# Mutational analysis of a minibinder against D-lactate dehydratase

The target is D-lactate dehydratase from Agaricales.

Target sequence: MPVVLFVDYPHTKLYAPLIDHKFQDKYDLLVVPGGAKGADTISKNANVQELVRQYYEKKLVGMICAGSLAAKTSGLPKQPLTSHPSVKKQLEKDFEYSEESVVISGNGNLVTSRGPGTAFPFALALVEILCGTKKRTEVQNPMVFPPGTPF

Starting minibinder sequence: GKKYRVILIILFISDDKNLYLLIIYLVIDEDTNDSVKFGVEYKKVGSYDDVTEDTIKKAIEDALKKAKDKTGIDFASFDKDGNLVVHENN

The predicted pose of the binder on its target:
Amino acid sequence: MPVVLFVDYPHTKLYAPLIDHKFQDKYDLLVVPGGAKGADTISKNANVQELVRQYYEKKLVGMICAGSLAAKTSGLPKQPLTSHPSVKKQLEKDFEYSEESVVISGNGNLVTSRGPGTAFPFALALVEILCGTKKRTEVQNPMVFPPGTPF
Amino acid sequence: GKKYRVILIILFISDDKNLYLLIIYLVIDEDTNDSVKFGVEYKKVGSYDDVTEDTIKKAIEDALKKAKDKTGIDFASFDKDGNLVVHENN
């Protein structure tokens, strides 16, 4: 089953697959993107909130940067979470806020990350959850990250 | 025919100046669970001032074409309304 992308540019028709009713049970992963304008619009959309709850309960949801606002607006329970620092104050009362690069919660069904500087570890954590540690290693090794990169 | 599990992760990453595209794709043989193909693409899409809907769409199309050329799999395409449609068969 294919895993579907998201777009960090709030003014494009590319958000349509994320909020389209056809997206519901079709994929293994839902990712809520960052970008201040896009994240605010997406997190307030009732169809997106329902998709977040469905994927959180049965599949896998990722949230990066300001996209973690969707965890609050979708009514997810208090659990460890990270986000872009700019939305920390909106989230820290409702969640166990963490400043780690990638936070895995929801019994493995919620993955959150911080922003552009953590996009690679975020994506690799998603690969590991979907495909296992061996597959993550196969993808990660050719990337040649600097020594000491936190994964 | 032979069956593959396809994983396609596409992320847009921004900094103060530029927009970047990160793509990770894997093709896994369902019978053996071995990775048949995988790839990572990381590229600059453009500066904030120059990026439009058309440049974003073209970046995704170019990346999907590159993935198709490498794997033989047509992962996704844009429909006539501009929506990204992920292909279910393969």

All structures and binding effects described here are computed predictions, not experimental measurements.

## 1. Variant I56F + H87P

I56F + H87P leaves predicted binding essentially unchanged, so the starting design remains the running best. In the binder's first helix, Ile56 rests against target Tyr9, while the larger Phe56 also reaches Pro10 and His11 as the pose shifts. Loop position 87 makes no lasting target contact as either histidine or proline. The broader aromatic contact brings no net benefit in this pairing.

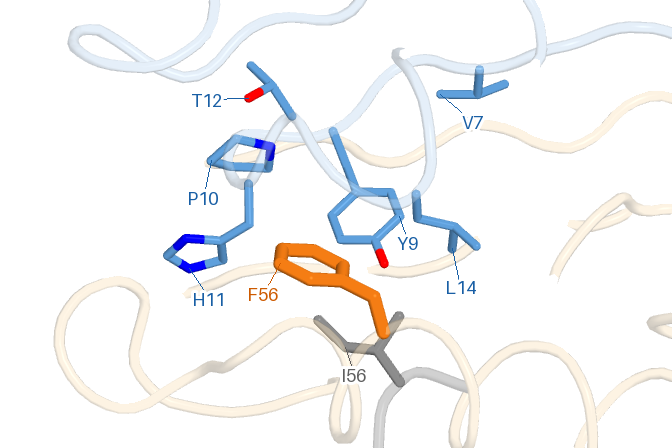
I56F is shown near target Tyr9, Pro10 and His11, with the old side chain gray, the new one orange and target residues blue. Dashes in these pictures mark polar contacts in a single prediction; only those that persist from model to model count as bonds in the text.

## 2. Variant L8I + F12Y

Predicted binding holds about level with L8I + F12Y, and neither mutation is kept. Both lie in the binder's first strand, where position 8 only grazes target Val3 and Val4 with either side chain. Phe12 packs against target Val7 and Asp8, whereas Tyr12 merely brushes Tyr15, Pro33 and Gly34. New contacts elsewhere, including binder Leu19 and Tyr48 with target Tyr9, may compensate.

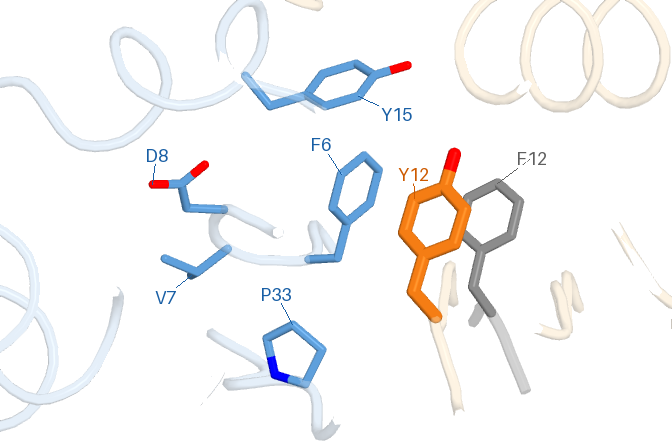
F12Y is shown with target Phe6, Val7, Asp8, Tyr15 and Pro33.

## 3. Variant S35T

S35T gives a predicted gain and becomes the running best. Binder Ser35, in a loop, lies against target Lys135 and hydrogen-bonds to Glu138; Thr35 hydrogen-bonds to both of these helical residues. Threonine retains the hydroxyl and adds a methyl group, and its more restricted, branched side chain plausibly holds that hydroxyl in a better position.

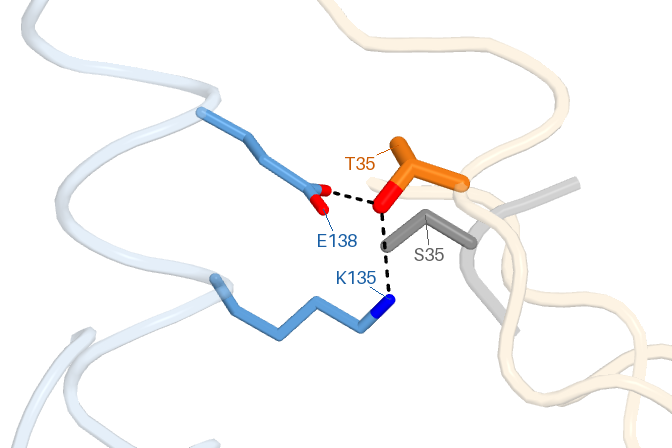
S35T is shown with target Lys135 and Glu138.

## 4. Variant I7K

I7K produces a predicted loss and is discarded. In the binder's first strand, Ile7 packs against target Val3 and Cys131. Lys7 retains Cys131 and forms a salt bridge with target Asp28, but it gives up Val3, the pose moves, and binder Ile56 leaves target Tyr9. An exposed ion pair, competing with water, apparently does not repay the lost hydrophobic fit.

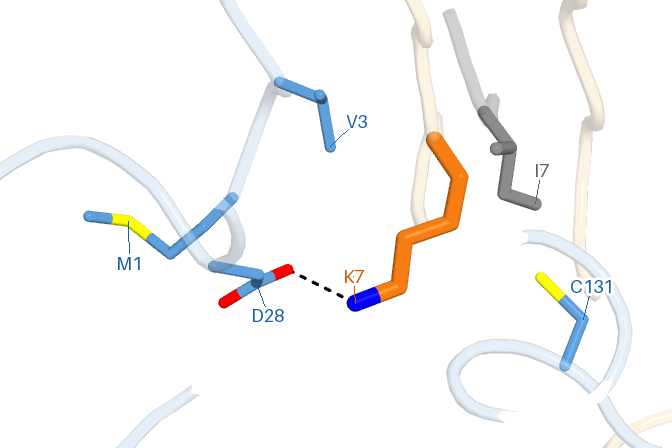
I7K is shown with target Met1, Val3, Asp28 and Cys131.

## 5. Variant R5I

A predicted loss follows from R5I, so the S35T design stands. Arg5, also in the binder's first strand, only skims target Met1, and Ile5 finds no stable partner. Farther away, binder Ile24 loses target Val127 and binder Tyr48 loses target Pro10. The local contacts are too sparse to explain the result, which may reflect an indirect effect on how the binder sits.

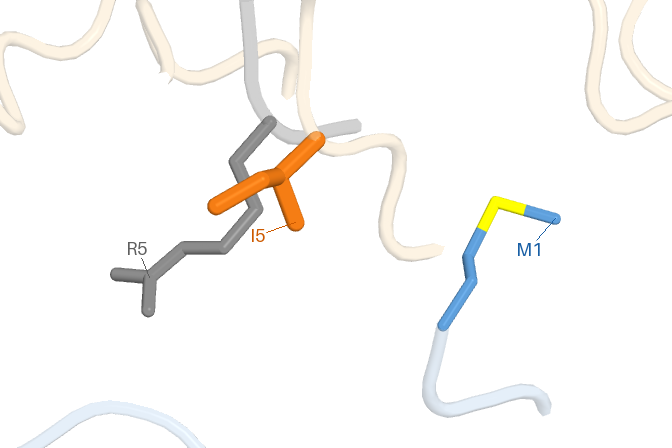
R5I is shown with target Met1.

## 6. Variant I9M + E53N

I9M + E53N registers a predicted loss and is not retained. The binder's first-strand Ile9 packs against target Leu5 and Val127, while the flexible Met9 meets Val4, Ala123 and Leu126 instead. In the binder's first helix, Asn53 stays against target Lys13 and Leu14 but lacks the hydrogen bond that Glu53 makes to the Leu14 backbone. Either the repacking or the missing bond could be responsible.

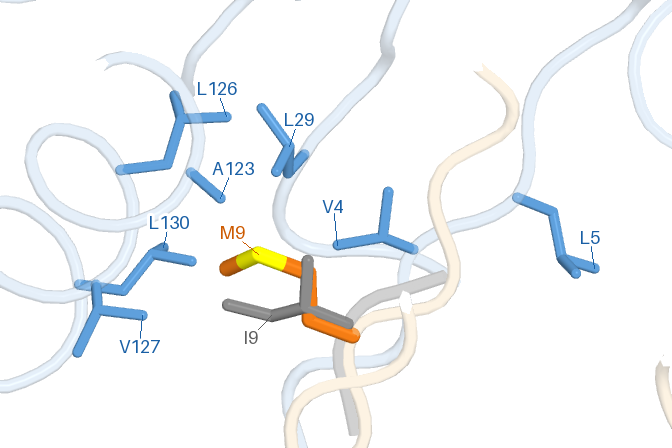
I9M is shown with target Val4, Leu5, Ala123, Leu126 and Val127.

## 7. Variant V40L + E53D

With V40L + E53D, the result is a predicted loss and the running best is unchanged. Position 40, in the binder's third strand, contacts target Met143 as either valine or leucine. The shorter Asp53 exchanges glutamate's contacts with target Lys13 and Leu14 for packing on Thr12 and a hydrogen bond to its backbone. Binder Ile24 also loses target Val127. Keeping the charge at 53 is insufficient in this pair, although Leu40 may contribute to the loss.

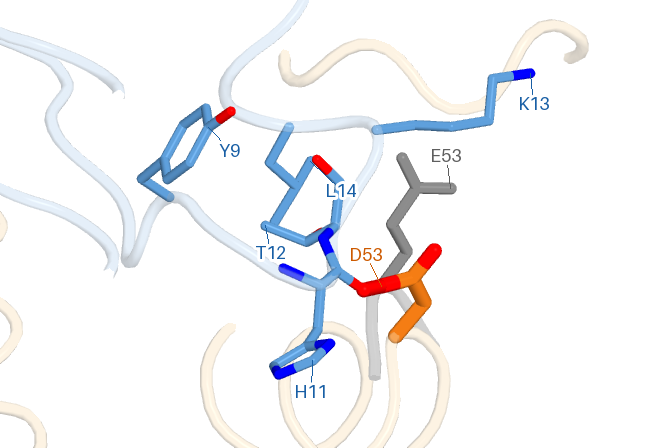
E53D is shown with target Tyr9, His11, Thr12, Lys13 and Leu14.

## 8. Variant I28F + T52D

I28F + T52D leads to a predicted loss and is set aside. In the binder's second strand, Phe28 keeps the contact of Ile28 with target Lys135 and adds Cys131. Loop residue Asp52 grazes target His11, where Thr52 has no persistent contact. Several contacts appear elsewhere, but binder Ile24 parts from target Val127. The added bulk or charge may disturb the fit, though the contacts offer no clear explanation.

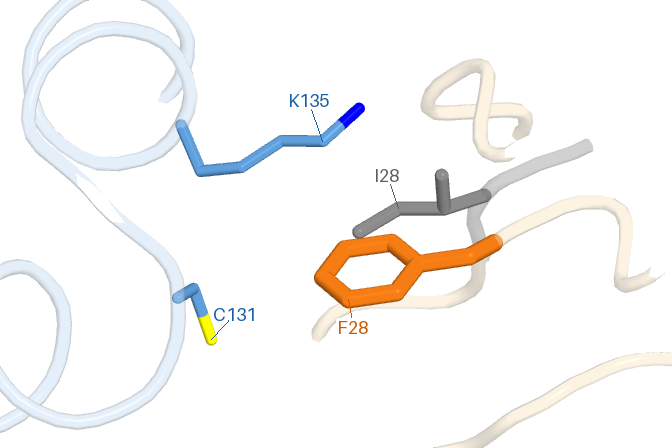
I28F is shown with target Cys131 and Lys135.

## 9. Variant T35V + Y48F

T35V + Y48F incurs a large predicted loss and is rejected. Each mutation removes a hydroxyl from a binder loop. Val35 resembles threonine in shape and still lies against target Lys135 and Glu138, but the hydrogen bonds are gone. Phe48 preserves the packing of Tyr48 on target Pro10. Placing a nonpolar group beside the charged pair is a likely cause, although Y48F cannot be excluded.

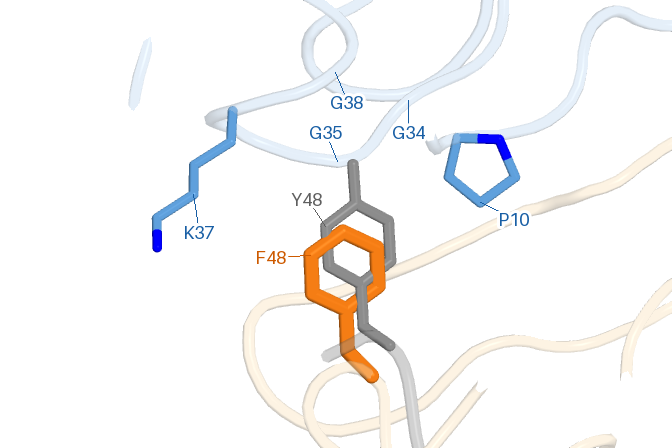
Y48F is shown with target Pro10, Gly34, Gly35, Lys37 and Gly38.

## 10. Variant T35G

T35G causes a large predicted loss, and Thr35 is retained. Glycine has no side chain to hydrogen-bond with target Lys135 and Glu138, and it may loosen the binder loop; the complex can no longer be modelled reliably. Together, the serine, threonine, valine and glycine variants suggest that this site needs a hydroxyl, preferably on a branched side chain.

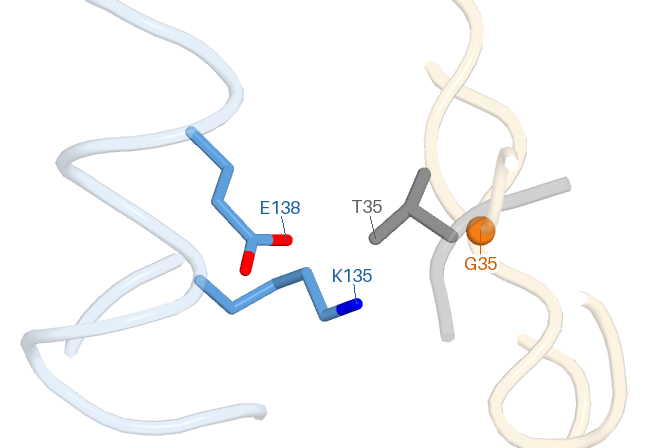
T35G is shown with target Lys135 and Glu138.

## 11. Variant L11F

L11F yields a predicted gain and joins S35T in the running best. In the binder's first strand, Leu11 contacts target Leu5, Val31, Phe122 and Ala123; Phe11 keeps all but Leu5. Elsewhere, binder Tyr20 and Leu22 gain packing on target Pro116 and Ala123, respectively, and binder Tyr42 hydrogen-bonds to the Pro116 backbone. The flat ring probably fills this hydrophobic site better and helps seat the neighboring strands.

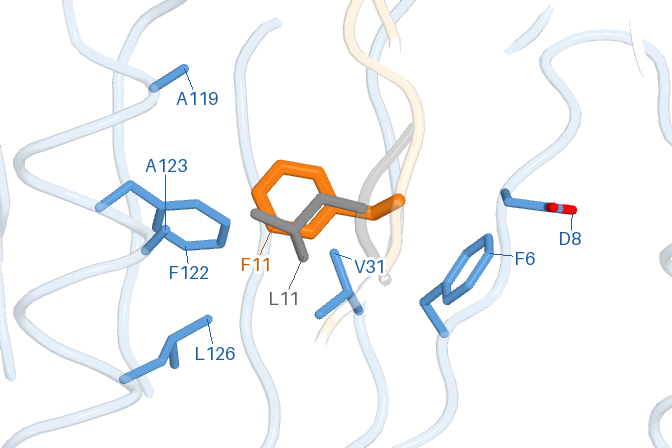
L11F is shown with target Phe6, Val31, Phe122 and Ala123.

## 12. Variant I9H + E53W

I9H + E53W results in a large predicted loss and is dropped. In the running best, binder Ile9 sits among target Leu29, Leu126 and Val127, while binder Glu53 only lightly contacts Leu14. The variant has no dependable modelled arrangement, so its contacts are unknown. Polar histidine seems poorly suited to that aliphatic patch, but the bulk of Trp53 may also matter.

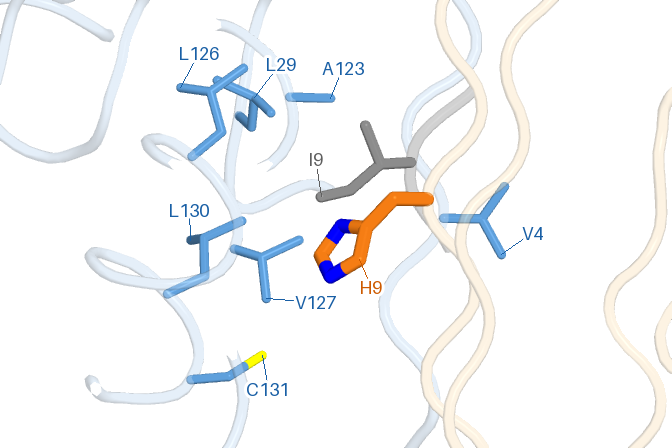
I9H is shown with target Leu29, Leu126 and Val127.

## 13. Variant L8E

L8E brings a large predicted loss, leaving the running best intact. Binder Leu8 makes only marginal contact with target Val3 and Val4, yet with Glu8 the binder cannot be placed with confidence. Such light contacts do not explain the size of the effect. Since isoleucine is tolerated here alongside F12Y, a charge in nonpolar surroundings may be what disrupts the strand or its docking.

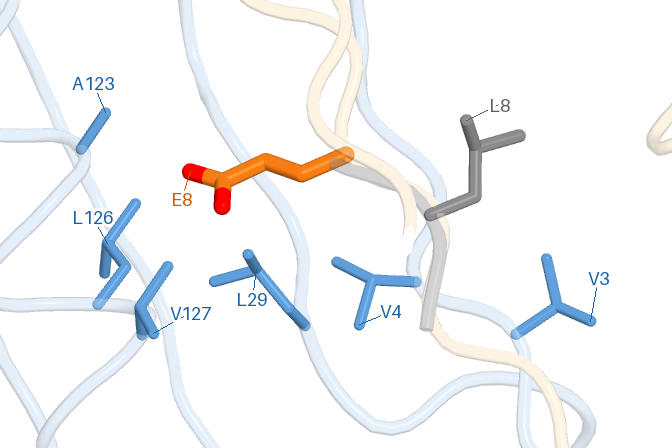
L8E is overlaid on the earlier design's pose, with target Val3, Val4, Leu29 and Leu126.

## 14. Variant I13V + I56K

I13V + I56K delivers a predicted gain, and both mutations enter the running best. In the binder's first strand, the smaller Val13 keeps target Ile64 and Pro116 but releases Ala119. Where binder Ile56 packs against target Tyr9, Lys56 hydrogen-bonds to that residue's backbone and forms a salt bridge with Asp8. Charge complementarity is a plausible explanation, consistent with the lack of gain in the Phe56 variant, but neither mutation is tested alone.

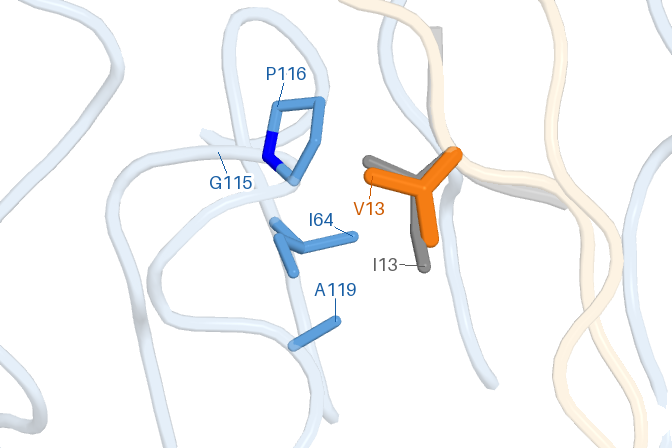
I13V is shown with target Ile64, Gly115, Pro116 and Ala119.

## 15. Variant F11W + I24W

For F11W + I24W, the outcome is a large predicted loss, and neither mutation is kept. Binder Trp11 retains target Phe122 but trades Val31 and Ala123 for Phe6 and Ala119. In the binder's second strand, Trp24 keeps target Ala123, loses Val127 and reaches Leu124, Val139 and Met143. The pose changes, separating binder Asp15 and Tyr20 from target Pro116, and binder Asp16 from the Ala36 backbone. Together, the indole rings probably overfill the interface.

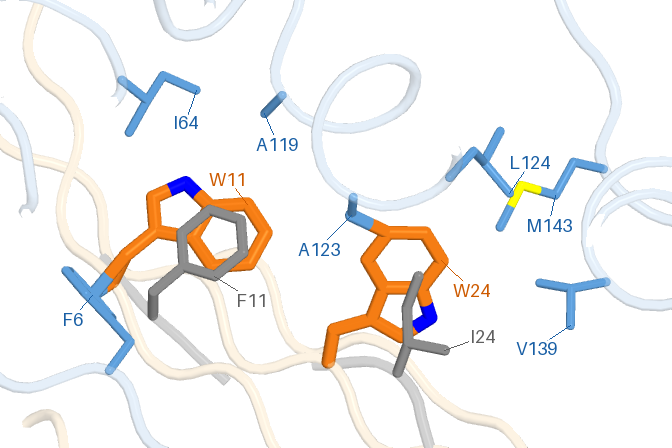
F11W + I24W is shown with target Phe6, Ala119, Ala123, Leu124, Val139 and Met143.

## The final design and the target's preferences

The best design overall carries L11F + I13V + S35T + I56K. It shows a large predicted gain over the start, with a confidently modelled interface.

Final sequence: GKKYRVILIIFFVSDDKNLYLLIIYLVIDEDTNDTVKFGVEYKKVGSYDDVTEDTKKKAIEDALKKAKDKTGIDFASFDKDGNLVVHENN

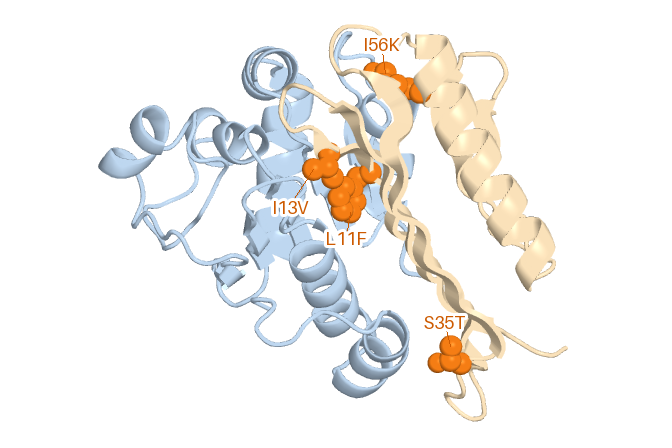
The final complex is shown with the target pale blue, the binder pale orange and side chains that differ from the start as orange spheres.

The predictions favor a closely fitted hydrophobic core. Binder Phe11 lies against target Val31, Phe122 and Ala123, and binder Ile9 against Leu29, Leu126 and Val127. Aliphatic side chains at binder positions 7, 13, 22, 24 and 26, together with Phe38 and Val40, extend this surface, while Leu8 makes a backbone hydrogen bond with target Val4.

Around the core, the predictions favor specifically placed polar groups. Binder Thr35 supplies a hydroxyl at target Lys135 and Glu138, and binder Tyr42 bonds to the Pro116 backbone. Lysine at binder position 56, with valine at 13, complements target Asp8. Binder Arg5 and Glu53 are best retained on present evidence, although Glu53 lies near the like charge of Asp8 and is only ever changed alongside other mutations.

The models disfavor lysine at binder position 7, glutamate at 8, removal of the hydroxyl at 35, and tryptophan at both 11 and 24. Replacing Ile9 also warrants caution. Added bulk or a new salt bridge appears to be a poor exchange when it displaces the existing hydrophobic packing.